Fitting a helical minibinder to a SET domain-containing protein

A patch of protein surface that mixes aromatic rings with long, positively charged side chains makes conflicting demands. The rings offer nonpolar surface to cover, while arginine and lysine give up their water reluctantly unless a polar partner takes its place. That is the problem at this site on a SET domain-containing protein, and the binder facing it is a helical minibinder of 88 residues. All structures and effects here are computed, reflecting a model's judgment of the interface, not a measurement.

The target: MIEDIEVKDAKGKGKGVFAKRSFRKGEFIFRYKTGKVVTREGIRKLTKWESNHLDELDGDKFEVQPEPACFVNHSCDPNAIMKGRSYFSLKPVRKGEEITVDYRSKGILKNRWECRCGSKNCKGYVISDFFSLPEKTQKLYLPYTLKVIKREYKRRHAGN

The starting binder: QTLKELAKELIEALKNGENGEELIKEIFRKIPDPKERKEFIKALKEEIKKIPKNPKIKEKLEKLAEIMLKYDPDLFEEMMEIIENHKF

The two are predicted to dock like this:
């Protein structure tokens, strides 16, 4: 279910995924088919490219994202979010706009990246840790994120 | 009518050439509780396991999943996992 998106160059910034039509807030954008799934231990056996295109799954598993998902870029101020293997808009997306997600929305590995997304709230780096996000952002992402993250969120907020 | 009977009715309608769009809406009107809708998807999974190989039913189920999305994204995700894991 990828009819409404296209992969193309992001003006010399590598490839990106772009909307072929407008999307309303909360609307389904696209879904990709299962890629290669590995355990945490299996990460060590991956190529460099595979390691750079991992997506977190429930059950302490990780997926090497296939096309077109592997071309979805990070933004510190995203217009979309993943739920499972599906992408939903977080705010209205115009036709021709790049679809971006916050890689921290499923972040459990705590690895650090240099970030040049250009968003006003970007600090020049991201830490792939959901709980490093501002509380407001955690609440915004919570309905979409991994079950393991939802359980930990509940634990942190129930222990008051 | 049990959730299993509703699931069988939906699958039989698809096998008989219907697209099932109005039927799924009628079913969900009868079971407005989100928990019951999730249990319905589990019942539908069991009925889907019994379907002989038929690519046309796959396409119909994918369209029904899109309708389910309007009710709850969790129903859509579960349904798509069922469809993608079954050999049609």
């Amino acid at each position: 279910m990828i009819e409404d998106i296209e992969v193309k160059d992001a003006k010399g910034k590598g490839k990106g995924v772009f909307a072929k039509r407008s999307f309303r807030k909360g609307e389904f954008i696209f879904r990709y088919k299962t890629g290669k799934v590995v355990t945490r231990e299996g990460i060590r056996k991956l190529t460099k490219w595979e390691s750079n295109h991992l997506d977190e799954l429930d059950g302490d598993k990780f997926e090497v994202q296939p096309e077109p998902a592997c071309f979805v870029n990070h933004s510190c101020d995203p217009n979309a979010i993943m739920k499972g293997r599906s992408y939903f808009s977080l705010k209205p997306v115009r036709k021709g706009e790049e679809i971006t997600v916050d890689y921290r929305s499923k972040g459990i590995l705590k690895n650090r990246w240099e970030c040049r997304c250009g968003s006003k709230n970007c600090k020049g780096y991201v830490i792939s840790d959901f709980f490093s996000l501002p509380e407001k952002t955690q609440k915004l992402y919570l309905p979409y994120t991994l079950k393991v993250i939802k359980r930990e969120y509940k634990r942190r907020h129930a222990g008051n | 009518q049990t959730l299993k009977e509703l699931a069988k009715e939906l699958i039989e309608a698809l096998k008989n050439g219907e697209n099932g769009e109005e039927l799924i809406k009628e079913i969900f009107r009868k079971i407005p509780d989100p928990k019951e809708r999730k249990e319905f998807i589990k019942a539908l999974k069991e009925e889907i396991k019994k379907i002989p190989k038929n690519p046309k039913i796959k396409e119909k189920l994918e369209k029904l999943a899109e309708i389910m999305l309007k009710y709850d994204p969790d129903l859509f995700e579960e349904m798509m996992e069922i469809i993608e894991n079954h050999k049609f």

At the outset, the binder's fourth and fifth helices cover the target's Met1, Phe28 and Phe88, and acidic side chains on the fifth pair with the target's Arg31, Lys83 and Arg85. Mutations are always in the binder. Each mutant is built on, and compared with, the best design so far, called the incumbent.

The first mutant combines Leu69 to Met, Glu81 to Asp and Glu84 to Trp, and is predicted to be damaging. In the starting design, Leu69 lies against the target's Phe28 and Phe88, and both glutamates pair with its Arg31. Shortening one acid and removing the other may weaken that pairing, but the mutant cannot be placed reliably. The starting design stays.

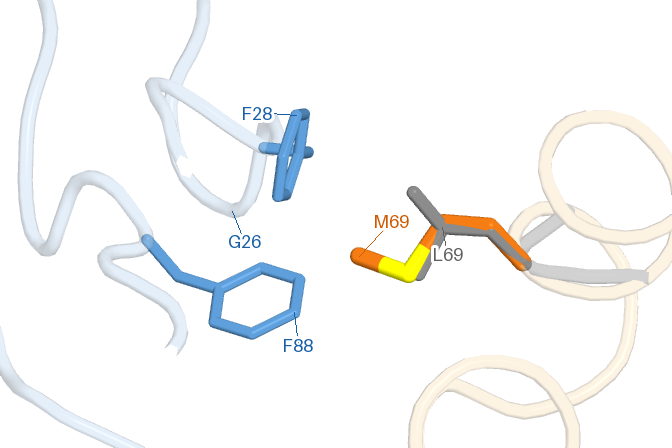
Leu69 to Met, overlaid on the earlier pose near the target's Gly26, Phe28 and Phe88, with the old side chain gray, the new one orange and target residues blue. Here and below, any dashes link polar atoms that lie close in one sampled model; the description keeps to bonds found in a majority of the models.

Glu59 to Arg with Phe76 to Thr is predicted to be advantageous. Neither residue at 59 has a lasting contact. Phe76 reaches the target's Met1, Phe28 and Arg31, whereas the smaller threonine rests on its Phe88. The neighbors adjust, with the binder's Glu66 moving onto target Phe28 and its Pro73 onto target Pro143. Less bulk may let the helices settle differently. This mutant becomes the incumbent.

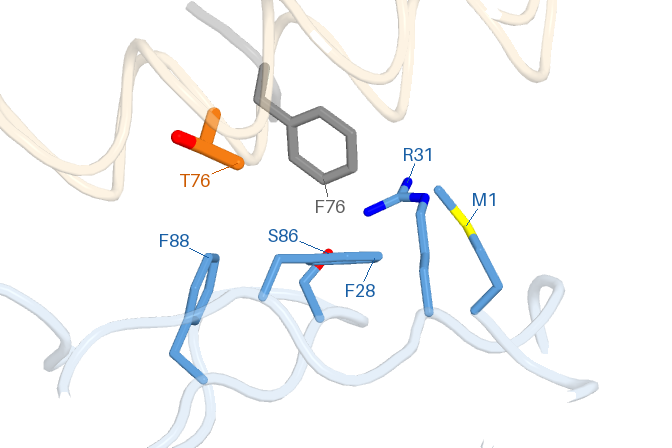
Phe76 to Thr, with the target's Met1, Phe28, Arg31 and Phe88.

Next come Glu5 to Lys, Lys25 to Arg and Glu84 to Gln, together predicted to be advantageous. Only position 84, on the fifth helix, touches the target. It gives up salt bridges to the target's Arg31 and Arg85, but the glutamine hydrogen-bonds to Arg31 and lies along both it and Lys33. A neutral amide apparently serves here, though the distant mutations may contribute. All three carry forward.

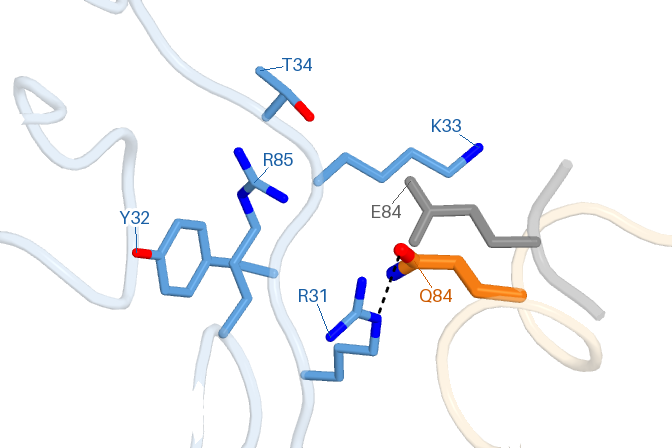
Glu84 to Gln, with the target's Arg31, Lys33 and Arg85.

Leu69 to Tyr, Asp74 to Glu and Glu77 to Trp are predicted to be severely damaging, and no dependable pose emerges. In the incumbent, Leu69 sits among the target's Gly26, Phe88 and Tyr144, while Glu77 pairs with its Arg31 and hydrogen-bonds to its Ser86. Large rings could crowd either spot, and the longer acid at 74 might disturb pairing with the target's Lys83 and Lys150. The incumbent holds.

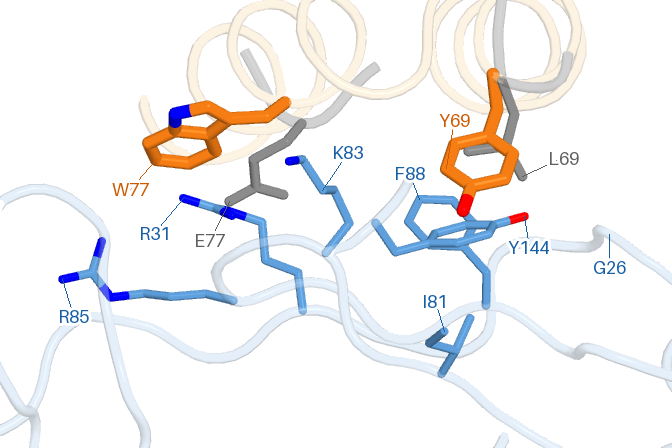
Glu77 to Trp and Leu69 to Tyr, overlaid on the earlier pose by the target's Arg31, Lys83, Phe88 and Tyr144.

A mutant carrying Arg59 to Lys, Glu77 to Asp and Gln84 to Trp is also predicted to be very damaging. Arg59 only grazes the target in the incumbent, and aspartate preserves the charge at 77. Tryptophan is the most drastic substitution, replacing an amide bonded to the target's Arg31, but without a trustworthy pose it is only a suspect. Nothing is kept.

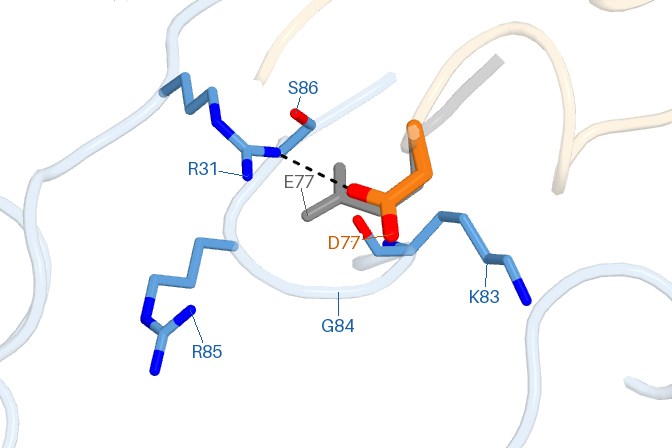
Glu77 to Asp, with the target's Arg31, Lys83, Arg85 and Ser86.

Pairing Glu66 to Ser with Glu77 to Asp is predicted to be advantageous. On the fourth helix, Glu66 sits close to the target's Glu27, acid against acid. Serine plausibly relieves that repulsion while keeping the hydrogen bond to the backbone of target Phe28. Asp77 loses hydrogen bonds to the target's Arg85 backbone and Ser86 but still pairs with its Arg31, so this mutation alone seems unlikely to explain the previous result. The binder's Arg59 also finds the target's Asp4. This is the new incumbent.

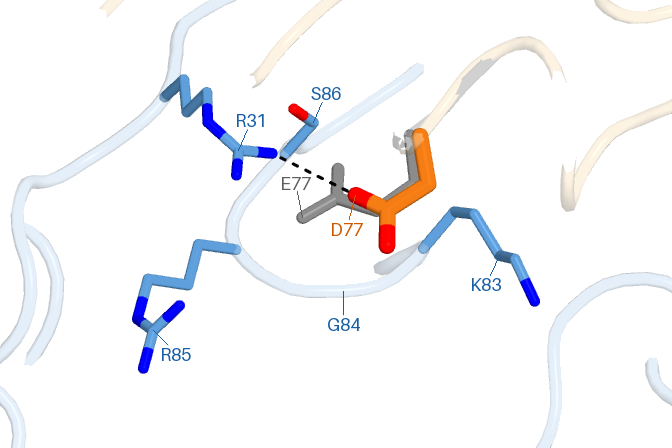
Glu77 to Asp, beside the target's Arg31, Lys83, Gly84, Arg85 and Ser86.

For Glu62 to Tyr with Glu81 to Asp, the predicted effect is damaging. The tyrosine extends the fourth helix's contact from the target's Phe28 to its Met1, and Asp81 still pairs with its Arg31. Elsewhere, the binder's Pro73 leaves target Lys83 and its Thr76 leaves target Phe88. A shorter acid may tug the fifth helix out of place, though the mutated residues' own contacts show no obvious fault. Both mutations are dropped.

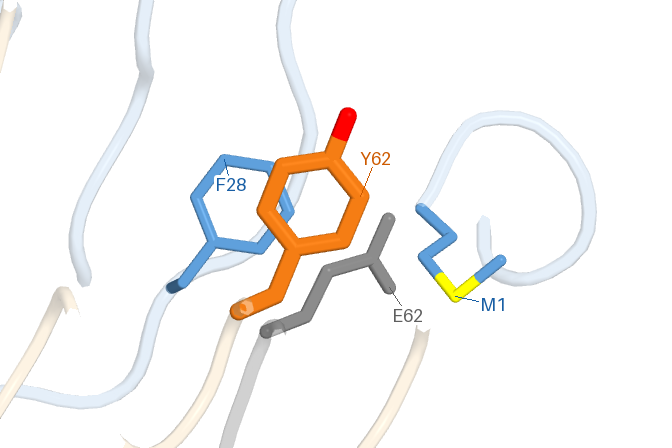
Glu62 to Tyr, with the target's Met1 and Phe28.

Glu62 to Asp, Met80 to Ile and Glu81 to Gln are predicted to be strongly damaging. Positions 62 and 80 keep their partners, but the salt bridge from 81 to the target's Arg31 becomes a neutral hydrogen bond. The binder's Arg59 also loses its pairing with the target's Glu3 and Asp4. Weaker charge matching may be responsible, as may a branched isoleucine that fits less easily than flexible methionine. The incumbent is unchanged.

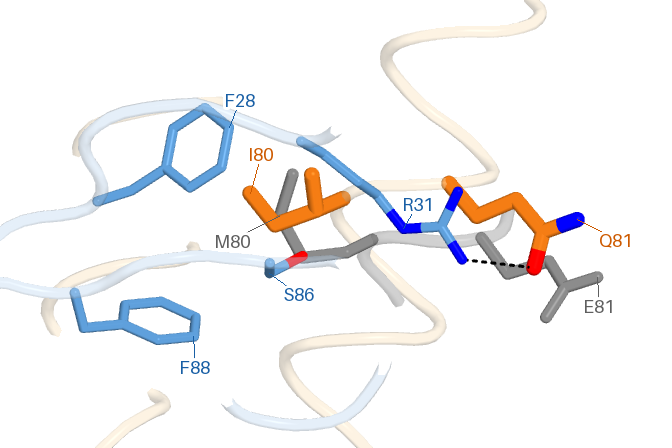
Met80 to Ile and Glu81 to Gln, with the target's Phe28, Arg31 and Phe88.

The combination of Leu69 to Gln, Asp74 to Arg and Glu81 to Ile is predicted to be highly damaging, and the model finds no convincing placement. In the incumbent, Asp74 pairs with the target's Lys83 and Lys150, so arginine would likely turn attraction into repulsion. Isoleucine cannot pair with the target's Arg31 either. These changes obscure whatever glutamine does at 69, and the mutant is discarded.

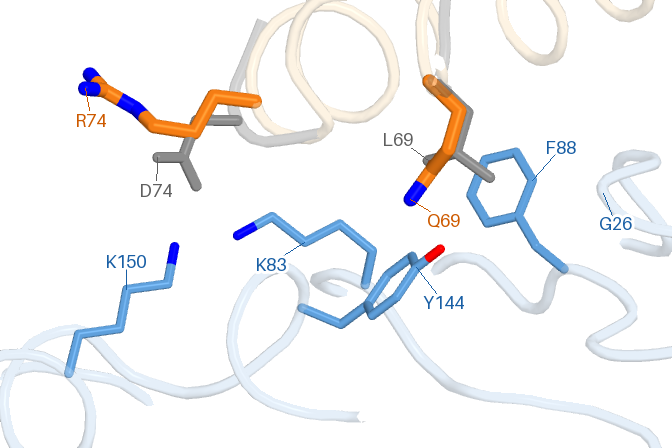
Leu69 to Gln and Asp74 to Arg, overlaid on the earlier pose near the target's Lys83, Phe88, Tyr144 and Lys150.

Ile67 to Val, Leu69 to Asn and Thr76 to Ala are predicted to be advantageous. Asparagine retains leucine's contact with the target's Phe88 and Tyr144, and adds hydrogen bonds to Tyr144 and the backbone of its Gly26. A short amide seems suited to this partly polar spot. Ala76 still touches target Phe88, while position 67 stays off the interface. The binder's Glu21 gains a salt bridge to target Arg24, although its Glu81 loses the one to target Arg31. This mutant takes over as incumbent.

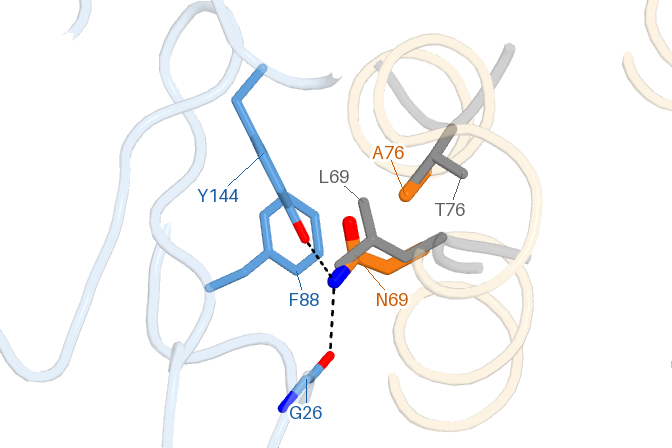
Leu69 to Asn and Thr76 to Ala, with the target's Gly26, Phe88 and Tyr144.

With Glu21 to Asp, Ser66 to Gly and Met80 to Glu, the mutant is predicted to be badly damaging and has no credible pose. Glutamate would put a charge where Met80 meets the target's Phe28. Glycine tends to loosen a helix, here just where Ser66 bonds to the target backbone, and aspartate might fall short of the target's Arg24. Any of these could matter, and none is retained.

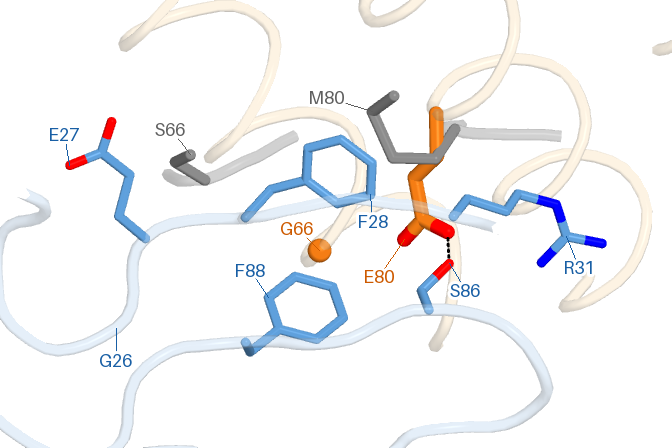
Met80 to Glu and Ser66 to Gly, with the target's Glu27, Phe28, Arg31 and Phe88.

Glu46 to Lys and Lys53 to Arg are predicted to be tolerated, with essentially no change. These positions, in the third helix and a loop, have no persistent target contact before or after, which probably explains why even a charge reversal goes unnoticed. The incumbent stays.

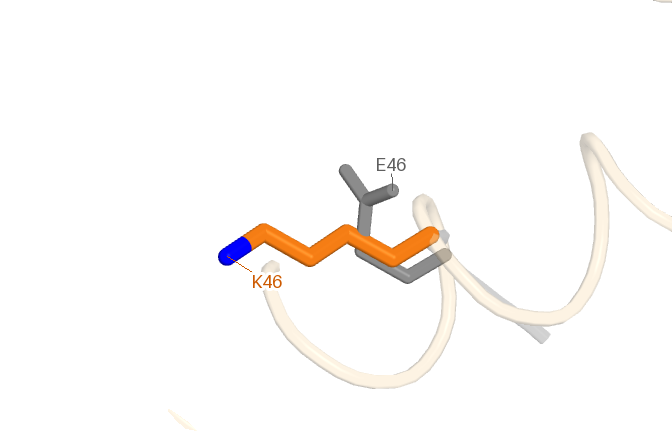
Glu46 to Lys, with no target residue near enough to draw.

Pro73 to Thr together with Gln84 to Gly is predicted to be damaging. Threonine keeps proline's neighbors and adds hydrogen bonds to the target's Lys83 and Pro143 backbone. Glycine, however, gives up all of glutamine's contact with the target's Arg31 and Lys33, and the binder's Asp74 parts from target Lys150. The losses seem to outweigh the new bonds, so the incumbent remains.

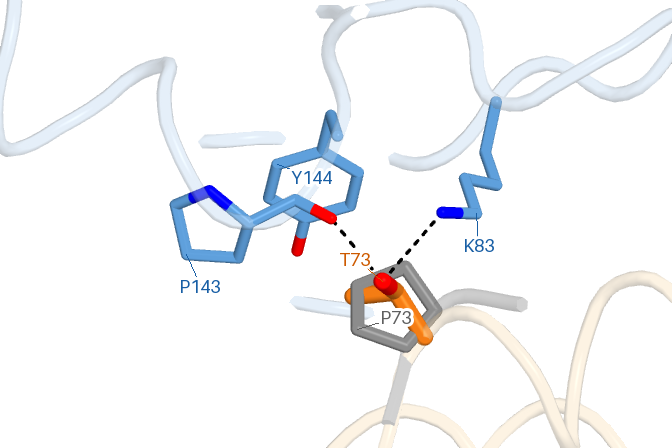
Pro73 to Thr, with the target's Lys83, Pro143 and Tyr144.

Glu21 to Thr, Pro73 to Glu and Asp77 to Glu are predicted to be heavily damaging. Glu73 pairs with the target's Lys83 and Lys150 but abandons its Pro143 and Tyr144. Thr21 loses target Arg24, and Glu77 keeps target Arg31 but not Ser86. The binder shifts, taking its Ser66 off the target's Phe28 backbone. New salt bridges apparently cannot repay a poorer overall fit, and the mutant is set aside.

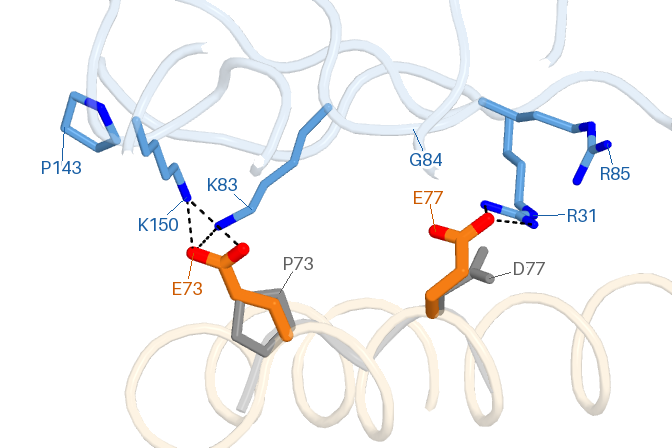
Asp77 to Glu and Pro73 to Glu, with the old binder overlaid on the new pose near the target's Arg31, Lys83, Pro143 and Lys150.

Leu10 to Ile, Glu62 to Tyr and Met80 to Ala are predicted to be advantageous. Tyrosine removes an acid near the target's Asp4 and covers its Met1 and Phe28, while the binder's Lys58 and Arg59 also reach Met1. Ala80 still meets target Phe28, the binder's Glu81 regains its salt bridge to target Arg31, and position 10 makes no contact. Tyr62 appeared earlier in a damaging pair, so its value may depend on context, or Asp81 may have masked it. This becomes the incumbent.

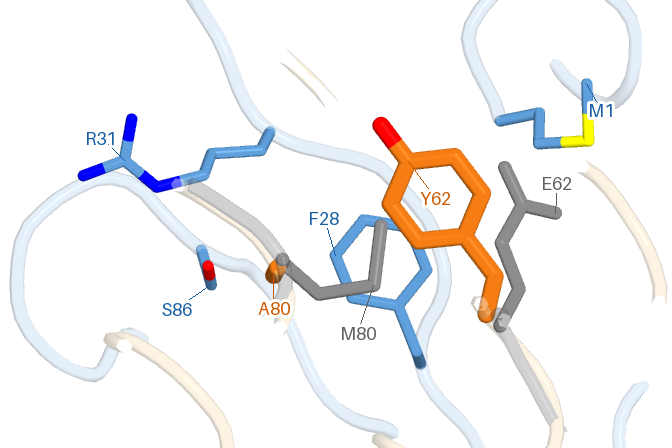
Met80 to Ala and Glu62 to Tyr, with the target's Met1, Phe28 and Arg31.

Pro73 to Ile with Ala76 to Trp is predicted to be severely damaging. Isoleucine touches the same residues as proline, and tryptophan reaches beyond the target's Phe88 to its Phe28 and Ser86. Yet the binder's Ser66 loses its backbone hydrogen bond, and its Glu21 loses target Arg24. The large ring may prop the surfaces apart, consistent with the earlier gains when position 76 shrank. Neither mutation is adopted.

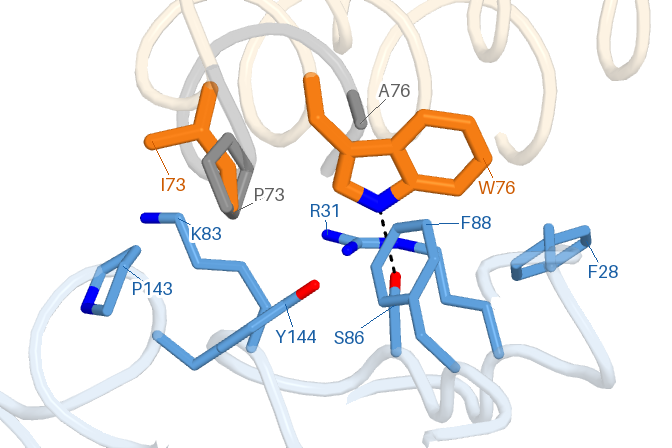
Pro73 to Ile and Ala76 to Trp, with the target's Phe28, Ser86, Phe88, Pro143 and Tyr144.

Arg59 to Asn and Pro73 to Ser are predicted to be damaging. Asparagine still touches the target's Met1 and escapes the like charge of its Arg21, but forfeits the salt bridge to its Asp4. Serine hydrogen-bonds to the backbone of target Pro143 without packing against that residue as proline does. Either loss could account for the decline, and the incumbent stands.

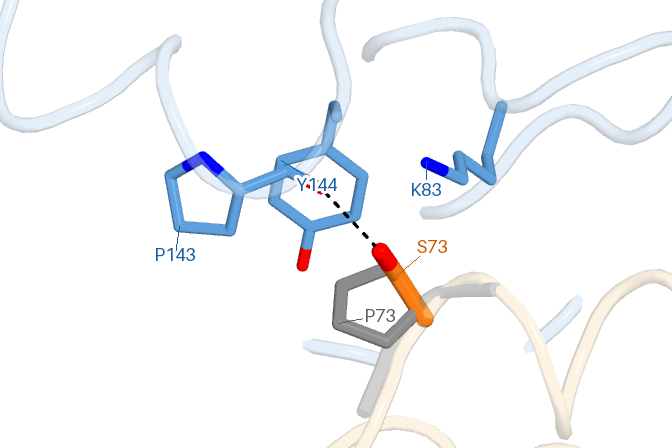
Pro73 to Ser, with the target's Lys83, Pro143 and Tyr144.

The best design overall is the mutant that brought in Ile10, Tyr62 and Ala80. It is predicted to be far better than the start, with a confidently modelled interface.

Its sequence: QTLKKLAKEIIEALKNGENGEELIREIFRKIPDPKERKEFIKALKEEIKKIPKNPKIKRKLYKLASVMNKYDPDLADEMAEIIQNHKF

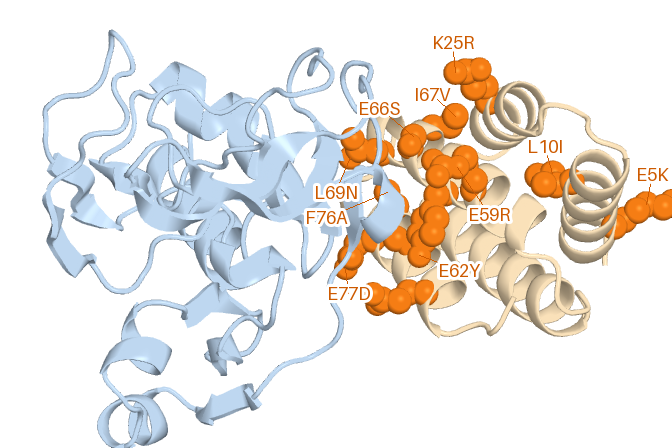
The whole final complex, with the target pale blue, the binder pale orange and side chains that differ from the start as orange spheres.

The predictions favor a binder that meets this target's aromatic center with small side chains: alanine at 76 against target Phe88, and at 80 against target Phe28. Along the fourth helix, they favor Arg59 opposite the target's Asp4, Tyr62 over its Met1 and Phe28, a neutral Ser66 beside its Glu27, and Asn69 bonding to its Gly26 backbone and Tyr144. Proline looks preferable at 73, against the target's Pro143 and Tyr144, since every mutant replacing it fares worse.

Around that center, the favored binder supplies acids: Asp74 for the target's Lys83 and Lys150, Asp77 and Glu81 for its Arg31, and Glu21 for its Arg24. A neutral Gln84 also engages target Arg31. The predictions discourage tryptophan at 76, 77 or 84, longer side chains at 69, a positive charge at 74, an acid at 80, replacing Glu81, and glycine at 66 or 84. Every mutation was made alongside others, so these preferences are inferences from combinations.